# Fitting a minibinder to a helical surface of an LprI-like protein

The site poses a problem of mixed chemistry: its helices display aromatic and aliphatic groups beside acids, bases and amides. A binder has to cover nonpolar surface while leaving each charge with a partner or with access to water. The target is the lysozyme inhibitor LprI-like N-terminal domain-containing protein of *Limoniibacter endophyticus*, and the design is a 79-residue minibinder.

Target sequence: MLYRLLLPLIVLSSTSLLSAQPQDCANAQTQGDMNACAAKAYESADKELNALYSEIVHRLEKGSDTRNMLADTQRAWITFRNKECAFQANLTEGGSSQPMVKLQCMADLTKQRVDQLKYYANCEEGDLSCPVPAR

Starting binder: NLFEEVERKFLEKLEEYKDDDDIVFLTSRRIEALLIIKKVFGSNPEEMDERLKDLLKDFLKQIAIEEEESAAAKAAAAQ

Predicted structure:
């Protein structure tokens, strides 16, 4: 009767160093640090977005159709971004990684909108698709 | 705490400039960003204050810069 020896289950305990590491996002290693880094990325992108939007809107005549259309696009985009990132973070709901997933999505989409607003902030003369006058 | 100070400063700005639709819109956008971050970290408020301290100080710095700009624009508009 051949009996196979059961190998002992070796539980490798990983020792984690208790240290705060929020200072360097390139080397974020804990979920708490990654969550904080995602928050900083989102805040930085949102700050840049608001600055660009304010610059562009002030080049447009107050009450003009063009200015109102820009405001409408921005409100629609904000609604899209918020819903998209809620969708992307849905599987992590209630988990420790949910802040990272949601806020990184928010940062990434906000950076894409920043690039689009940079195009409007720098309309070339004669560009029929760029309705923002020069500074 | 630092988060409550940022929130209070934003609400003061909204009340002071409530008749300026552009300032209200832009300020509301920054409040939304702050509240999204708060909601995501809400179960760990001590972690939020410690890990996000520099972020919250940046909010305060930006509010102070924007308040100076808004006050200058308001003074220039008053003849």
């Amino acid at each position: 009767m051949l009996y196979r020896l059961l190998l002992p289950l070796i539980v490798l305990s990983s020792t984690s160093l208790l240290s705060a590491q929020p200072q360097d996002c390139a080397n974020a290693q804990t979920q708490g640090d990654m969550n904080a880094c995602a928050a900083k990325a989102y805040e930085s992108a949102d700050k840049e977005l608001n600055a660009l939007y304010s610059e562009i809107v002030h080049r447009l005549e107050k009450g003009s159709d063009t200015r109102n259309m820009l405001a409408d696009t921005q409100r629609a985009w904000i609604t899209f971004r918020n819903k998209e990132c809620a969708f992307q973070a849905n599987l992590t709901e209630g988990g420790s990684s949910q802040p990272m997933v949601k806020l990184q999505c928010m940062a990434d989409l906000t950076k894409q909108r920043v690039d689009q607003l940079k195009y409007y902030a720098n309309c070339e003369e004669g560009d029929l698709s760029c309705p923002v006058p020069a500074r | 705490n630092l988060f409550e100070e940022v929130e209070r400063k934003f609400l003061e700005k909204l009340e002071e400039y409530k008749d300026d639709d552009d300032i209200v819109f832009l300020t509301s956008r920054r409040i939304e960003a702050l509240l999204i971050i708060k909601k995501v970290f809400g179960s760990n408020p001590e972690e939020m204050d410690e890990r996000l301290k520099d972020l919250l100080k940046d909010f305060l710095k930006q509010i102070a810069i924007e308040e100076e700009e808004s006050a200058a624009a308001k003074a220039a508009a008053a003849q």

Computation, not experiment, underlies every structure and every effect on binding reported here. Each mutant is made from, and compared with, the current lead, initially the starting binder.

## 1. p.Leu55Ser

Problem. Binder Leu55, in helix 3, lies against target Ala39, Lys40 and Glu43. Is p.Leu55Ser predicted to strengthen or weaken binding?

Solution. It is predicted to weaken binding greatly, and no reliable complex emerges. Serine is probably too short and polar to cover the target's alanine and the carbon stems of its charged neighbours. Leucine stays.

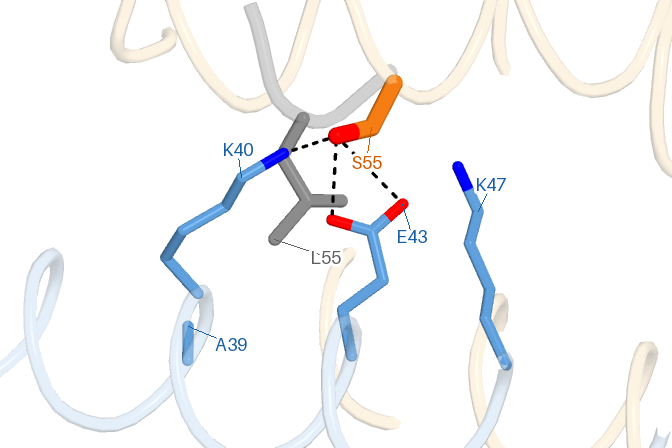
The p.Leu55Ser site, with the old side chain gray, the new one orange, and target Ala39, Lys40, Glu43 and Lys47 blue. These views use one predicted model apiece and draw its polar contacts as dashes; only those that persist from model to model count as bonds in the text.

## 2. p.Ile36Val/p.Leu55Ala

Problem. Binder Ile36, in helix 2, touches target Tyr42 and Met106, while binder Leu55 covers target Ala39, Lys40 and Glu43. Is p.Ile36Val/p.Leu55Ala favourable for binding?

Solution. No, the prediction is highly unfavourable, with no dependable placement, and the pair is dropped. Both substitutions remove carbon without adding polar groups, suggesting lost packing, though their effects cannot be separated.

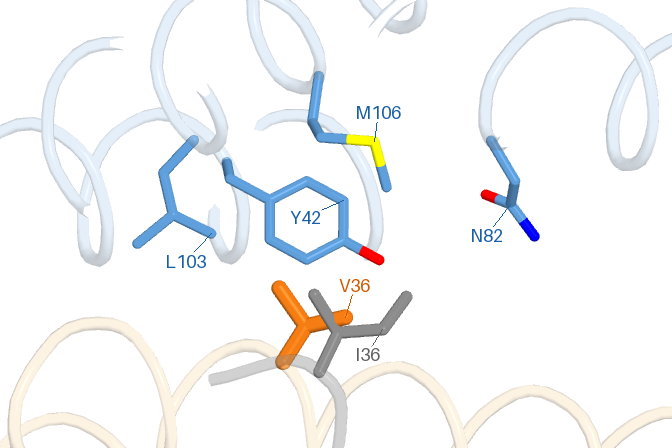
The p.Ile36Val substitution overlaid on the earlier pose, near target Tyr42, Leu103 and Met106.

## 3. p.Phe25Met/p.Ile37Ala

Problem. In binder helix 2, Phe25 meets target Tyr53, Gln74 and Arg75, and binder Ile37 meets target Ala39 and Tyr42. Does p.Phe25Met/p.Ile37Ala tighten or loosen the modelled complex?

Solution. The modelled complex loosens severely and its geometry becomes uncertain, so the current lead stands. Trading a rigid ring for a flexible chain could be responsible, as could shrinking isoleucine to a methyl group.

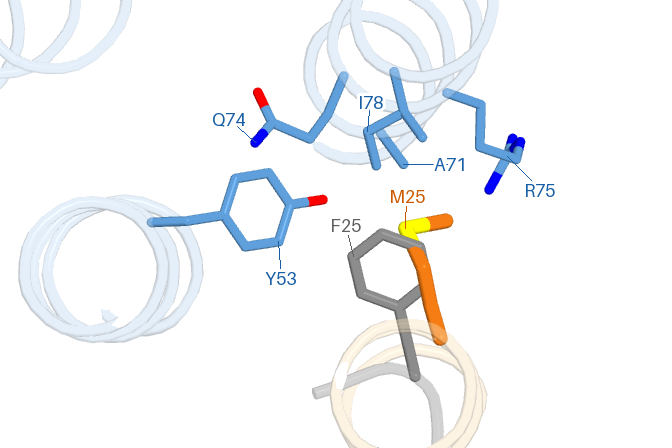
The p.Phe25Met substitution on the earlier pose, among target Tyr53, Gln74, Arg75 and Ile78.

## 4. p.Arg29Leu/p.Glu32Arg

Problem. Binder Arg29, in helix 2, forms a salt bridge with target Asp46, touches Ile78 and sits near the like charge of Arg81. Binder Glu32 hydrogen-bonds to target Asn82. Will p.Arg29Leu/p.Glu32Arg let the binder engage more strongly?

Solution. No, predicted engagement is far weaker, without a credible pose, and neither substitution is kept. Leucine removes a possible repulsion but forfeits the salt bridge, and the new arginine may itself repel target Arg81.

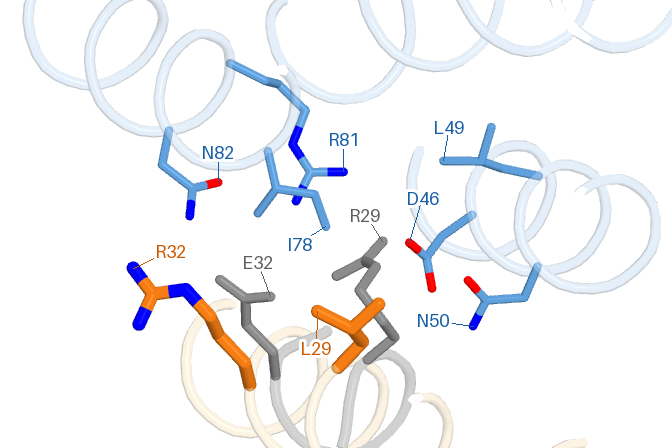
The p.Arg29Leu/p.Glu32Arg pair on the earlier pose, with target Asp46, Ile78, Arg81 and Asn82.

## 5. p.Ala33Leu

Problem. Binder Ala33, in helix 2, rests on target Tyr42. Is p.Ala33Leu likely to harm binding?

Solution. Yes, the predicted harm is large, and the binder has no settled position. A tightly seated alanine lets helices approach closely, so leucine may wedge them apart. Alanine is retained.

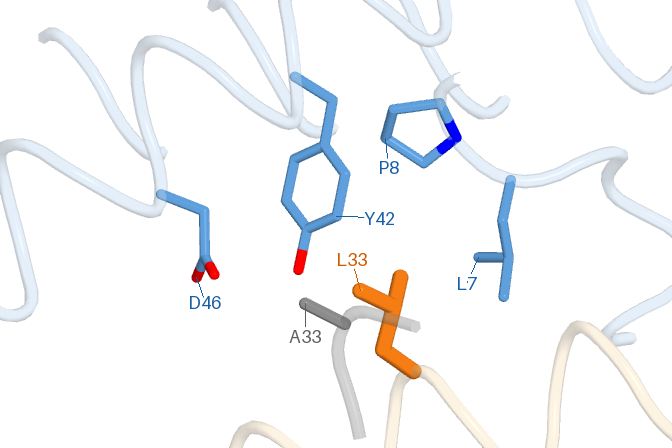
The p.Ala33Leu site with target Leu7, Pro8, Tyr42 and Asp46.

## 6. p.Ile37Val

Problem. Binder Ile37 contacts target Ala39 and Tyr42. Is p.Ile37Val expected to strengthen or weaken binding?

Solution. It is expected to weaken binding sharply, leaving no trustworthy contacts to inspect. Valine is also branched and nonpolar but lacks one carbon, which suggests that this fit depends on isoleucine's reach. The current lead is unchanged.

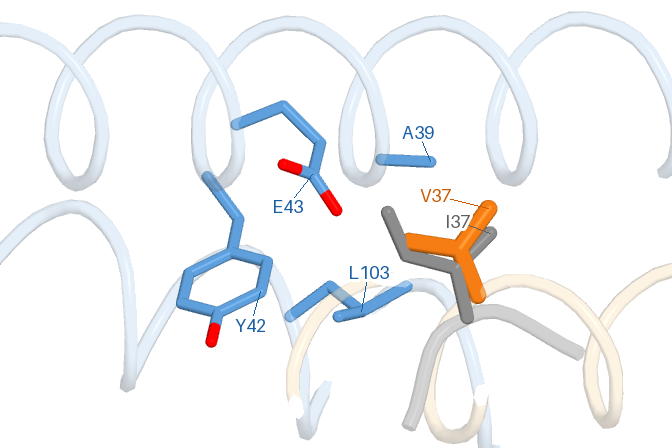
The p.Ile37Val site beside target Ala39, Tyr42, Glu43 and Leu103.

## 7. p.Arg30Glu

Problem. Binder Arg30, in helix 2, forms salt bridges with target Glu43 and Asp46 and leans on Lys47 and Asn50. Is p.Arg30Glu a favourable change?

Solution. No, it is computed to be very unfavourable and is discarded. The complex is poorly defined, plausibly because reversing the charge turns attraction to the target's acids into repulsion.

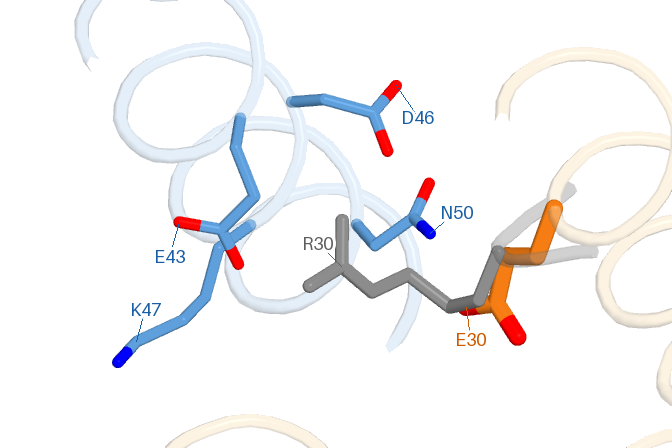
The p.Arg30Glu substitution on the earlier pose, facing target Glu43, Asp46, Lys47 and Asn50.

## 8. p.Arg30His/p.Arg51His

Problem. Binder Arg30 pairs with target Glu43 and Asp46. Binder Arg51, in helix 3, touches target Gly32 and pairs with Asp33. Does p.Arg30His/p.Arg51His tighten or loosen the computed complex?

Solution. The computed complex becomes much looser, with no reliable arrangement, so this mutant is set aside. Histidine is shorter and mostly uncharged at neutral pH, so it probably replaces those salt bridges poorly. Either position could account for the loss.

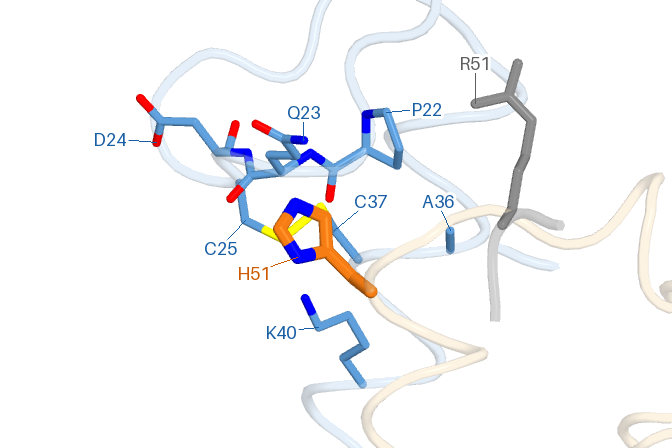
The p.Arg51His substitution on the earlier pose, near target Asp24, Ala36 and Lys40.

## 9. p.Val40Ile

Problem. Binder Val40, in helix 2, nestles against target Pro99 and Leu103. Will p.Val40Ile let the binder engage more strongly?

Solution. No, the model predicts much weaker engagement and cannot place the binder with confidence. There may be no room for even one extra carbon. Valine remains.

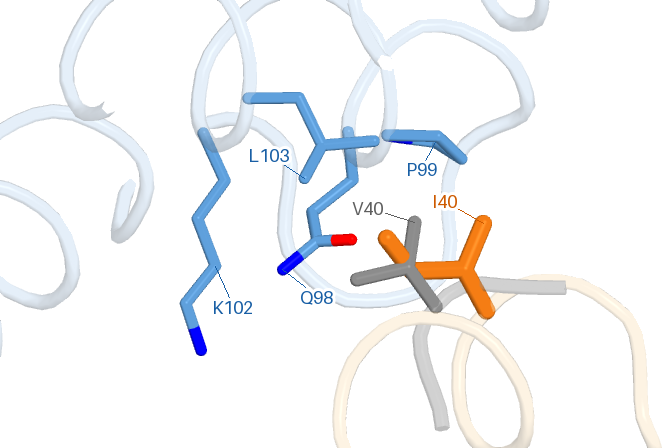
The p.Val40Ile substitution on the earlier pose, beside target Gln98, Pro99, Lys102 and Leu103.

## 10. p.Asp22Tyr/p.Arg51Asn

Problem. Binder Asp22, in helix 2, makes a salt bridge with target Arg67, as binder Arg51 does with target Asp33. Is p.Asp22Tyr/p.Arg51Asn likely to be harmful?

Solution. Yes, severe harm is predicted, with no clear binding mode, and the pair is rejected. Lost charge pairing or tyrosine's bulk could explain it, but neither substitution is tested alone.

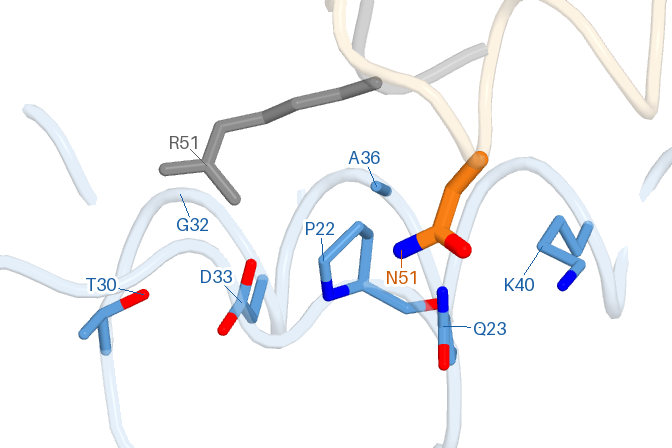
The p.Arg51Asn substitution on the earlier pose, near target Gly32, Asp33 and Ala36.

## 11. p.Arg30Pro/p.Arg51Gln

Problem. Binder Arg30 reaches target Glu43 and Asp46, and binder Arg51 reaches target Asp33. Is p.Arg30Pro/p.Arg51Gln predicted to strengthen or weaken binding?

Solution. It is predicted to weaken binding drastically, leaving the pose unresolved and the current lead in place. Both charges disappear, and proline, lacking a backbone amide hydrogen, may also distort helix 2. The share of each effect is unknown.

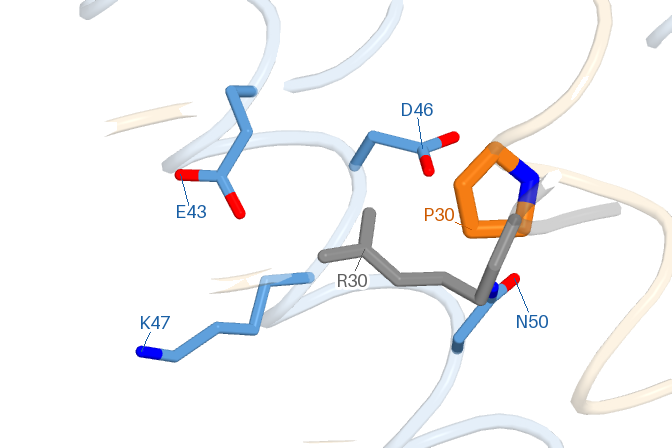
The p.Arg30Pro substitution on the earlier pose, opposite target Glu43, Asp46, Lys47 and Asn50.

## 12. p.Asp21Glu/p.Ile31Leu

Problem. Binder Asp21 and Ile31, both in helix 2, make no consistent contact with the target. Is p.Asp21Glu/p.Ile31Leu favourable for binding?

Solution. Yes, it is predicted to be favourable, and this mutant becomes the current lead. Neither new residue touches the target consistently, so their contacts do not explain the gain. Glutamate and leucine generally suit helices better than aspartate and isoleucine, and one or both may steady helix 2.

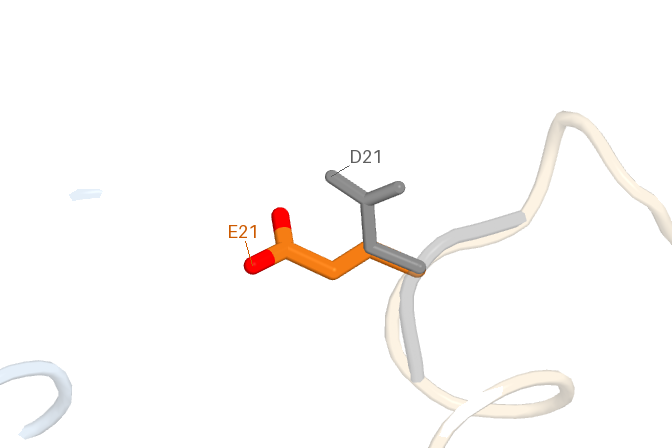
The p.Asp21Glu site, with no target residue near enough to draw.

## 13. p.Ile37Trp/p.Leu55Asn

Problem. In the current lead, binder Ile37 touches target Tyr42, and binder Leu55 covers target Ala39, Lys40 and Glu43. Does p.Ile37Trp/p.Leu55Asn tighten or loosen the modelled complex?

Solution. It loosens the modelled complex greatly, yields no convincing pose and is not carried forward. Tryptophan may crowd the interface, while asparagine may be too polar for the surface leucine covered.

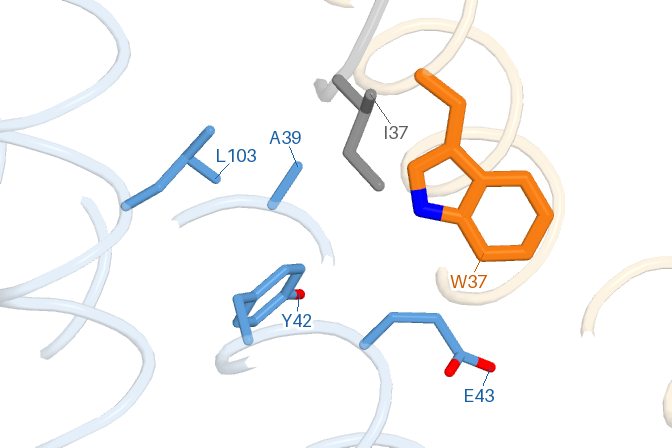
The p.Ile37Trp site with target Ala39, Tyr42, Glu43 and Leu103.

## 14. p.Glu32Leu

Problem. Binder Glu32 hydrogen-bonds to target Asn82. Will p.Glu32Leu let the binder engage more strongly?

Solution. No, it is expected to engage far less strongly, and its placement is uncertain. Leucine's side chain can neither accept that hydrogen bond nor complement nearby target Arg81, which probably explains the loss. Glutamate is kept.

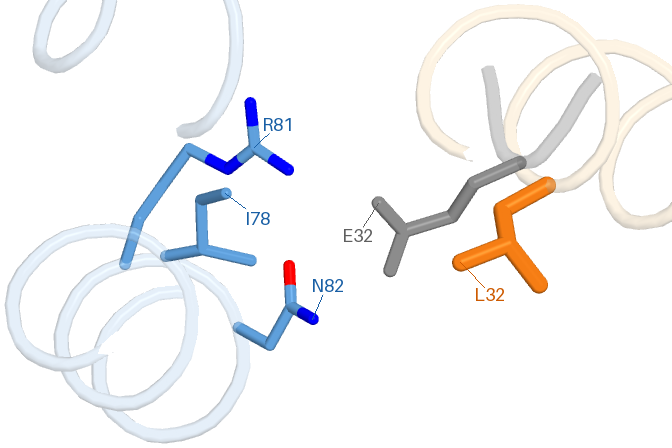
The p.Glu32Leu substitution on the earlier pose, near target Ile78, Arg81 and Asn82.

## 15. p.Arg51Leu

Problem. Binder Arg51 contacts target Gly32 and forms a salt bridge with Asp33. Is p.Arg51Leu likely to harm binding?

Solution. No, it is predicted to be beneficial and joins the current lead. Leu51 has no persistent target contact, but the binder shifts. Its Asp20 and Asp22 gain salt bridges with target Lys62, and its Phe25 reaches target Ile78. Binder Leu26 leaves target Tyr53 and Ser54, and binder Arg30 loses its bridge to target Glu43.

The benefit may come from this repositioning. Earlier substitutions at position 51 all came with changes at binder position 22 or 30, so they never showed that Arg51 was needed.

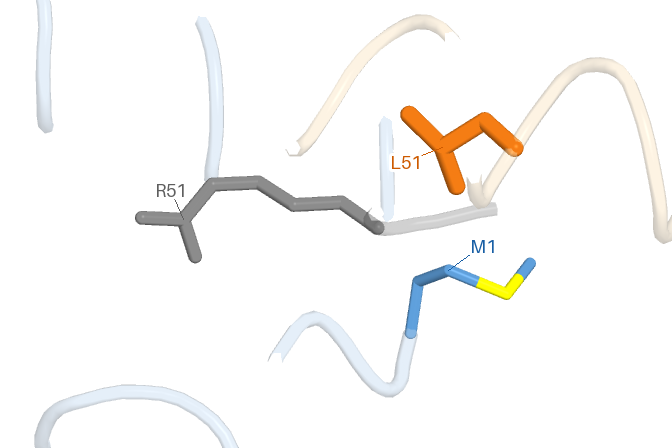
The p.Arg51Leu site, with the previous binder overlaid on the mutant's pose and target Met1 drawn.

## 16. p.Phe25Leu/p.Leu51Phe

Problem. Binder Phe25 now lies against target Gln74, Arg75 and Ile78, while binder Leu51 has no regular target partner. Is p.Phe25Leu/p.Leu51Phe predicted to strengthen or weaken binding?

Solution. It is predicted to weaken binding greatly, so the current lead holds. Binder Leu25 touches target Tyr53 and Gln74 but misses Arg75 and Ile78, and binder Phe51 meets target Lys40. Binder Arg30 trades contact with target Asn50 for a salt bridge to Asp46, binder Glu32 gains a hydrogen bond to target Tyr42, and binder Asp54 approaches the like charge of target Glu43. Lost ring packing or that repulsion may outweigh the new contacts, though neither substitution is isolated.

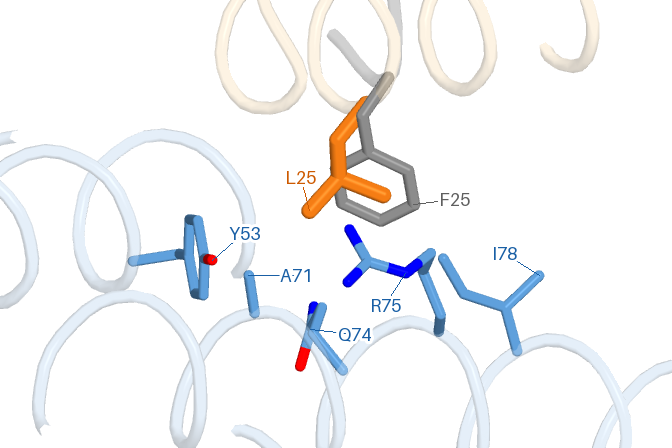
The p.Phe25Leu site among target Tyr53, Gln74, Arg75 and Ile78.

## What this target wants

The best design carries p.Asp21Glu/p.Ile31Leu/p.Arg51Leu and is predicted to bind far better than the starting binder, with a confidently modelled interface.

Final binder: NLFEEVERKFLEKLEEYKDDEDIVFLTSRRLEALLIIKKVFGSNPEEMDELLKDLLKDFLKQIAIEEEESAAAKAAAAQ

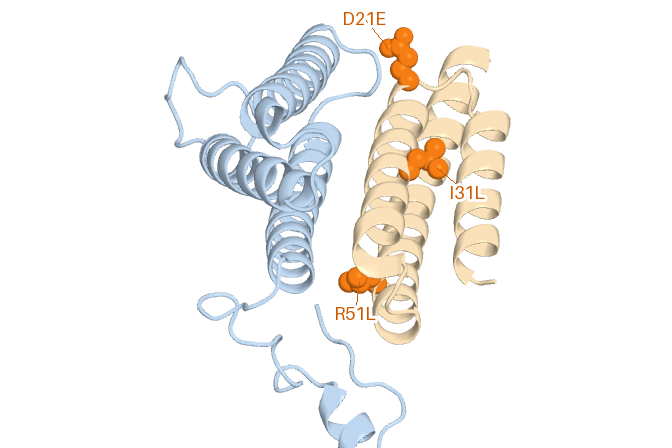
The whole final complex, with the target pale blue, the binder pale orange and the substituted side chains as orange spheres.

The predictions favor a helix 2 with closely fitted nonpolar side chains. Binder Phe25 lays a ring against target Gln74, Arg75 and Ile78, and binder Ile36 meets target Tyr42 and Leu103. Binder Val40 and Phe41 together cover target Asn35, Ala36, Ala39 and Lys40.

Around these, they favor complementary charges: an acid at binder position 22 for target Lys62 and Arg67, arginine at binder position 29 for target Asp46 and Asn50, and glutamate at binder position 32 for target Arg81 and Asn82. Binder Asp20, Glu47 and Glu69 add salt bridges to target Lys62, Lys40 and Arg67, respectively, while binder Gln62 and Glu66 hydrogen-bond to target Ser54 and His58.

Single substitutions in the binder argue against enlarging Ala33 or Val40, shortening Ile37, reversing the charge of Arg30, making Glu32 nonpolar or making Leu55 small and polar. Those predictions precede the shift in pose, however, and Ala33, Ile37 and Leu55 are not among the final contacts. Overall, the predictions favor preserving the fitted core and exploring its surroundings, since none of the retained substitutions ends up in steady contact with the target.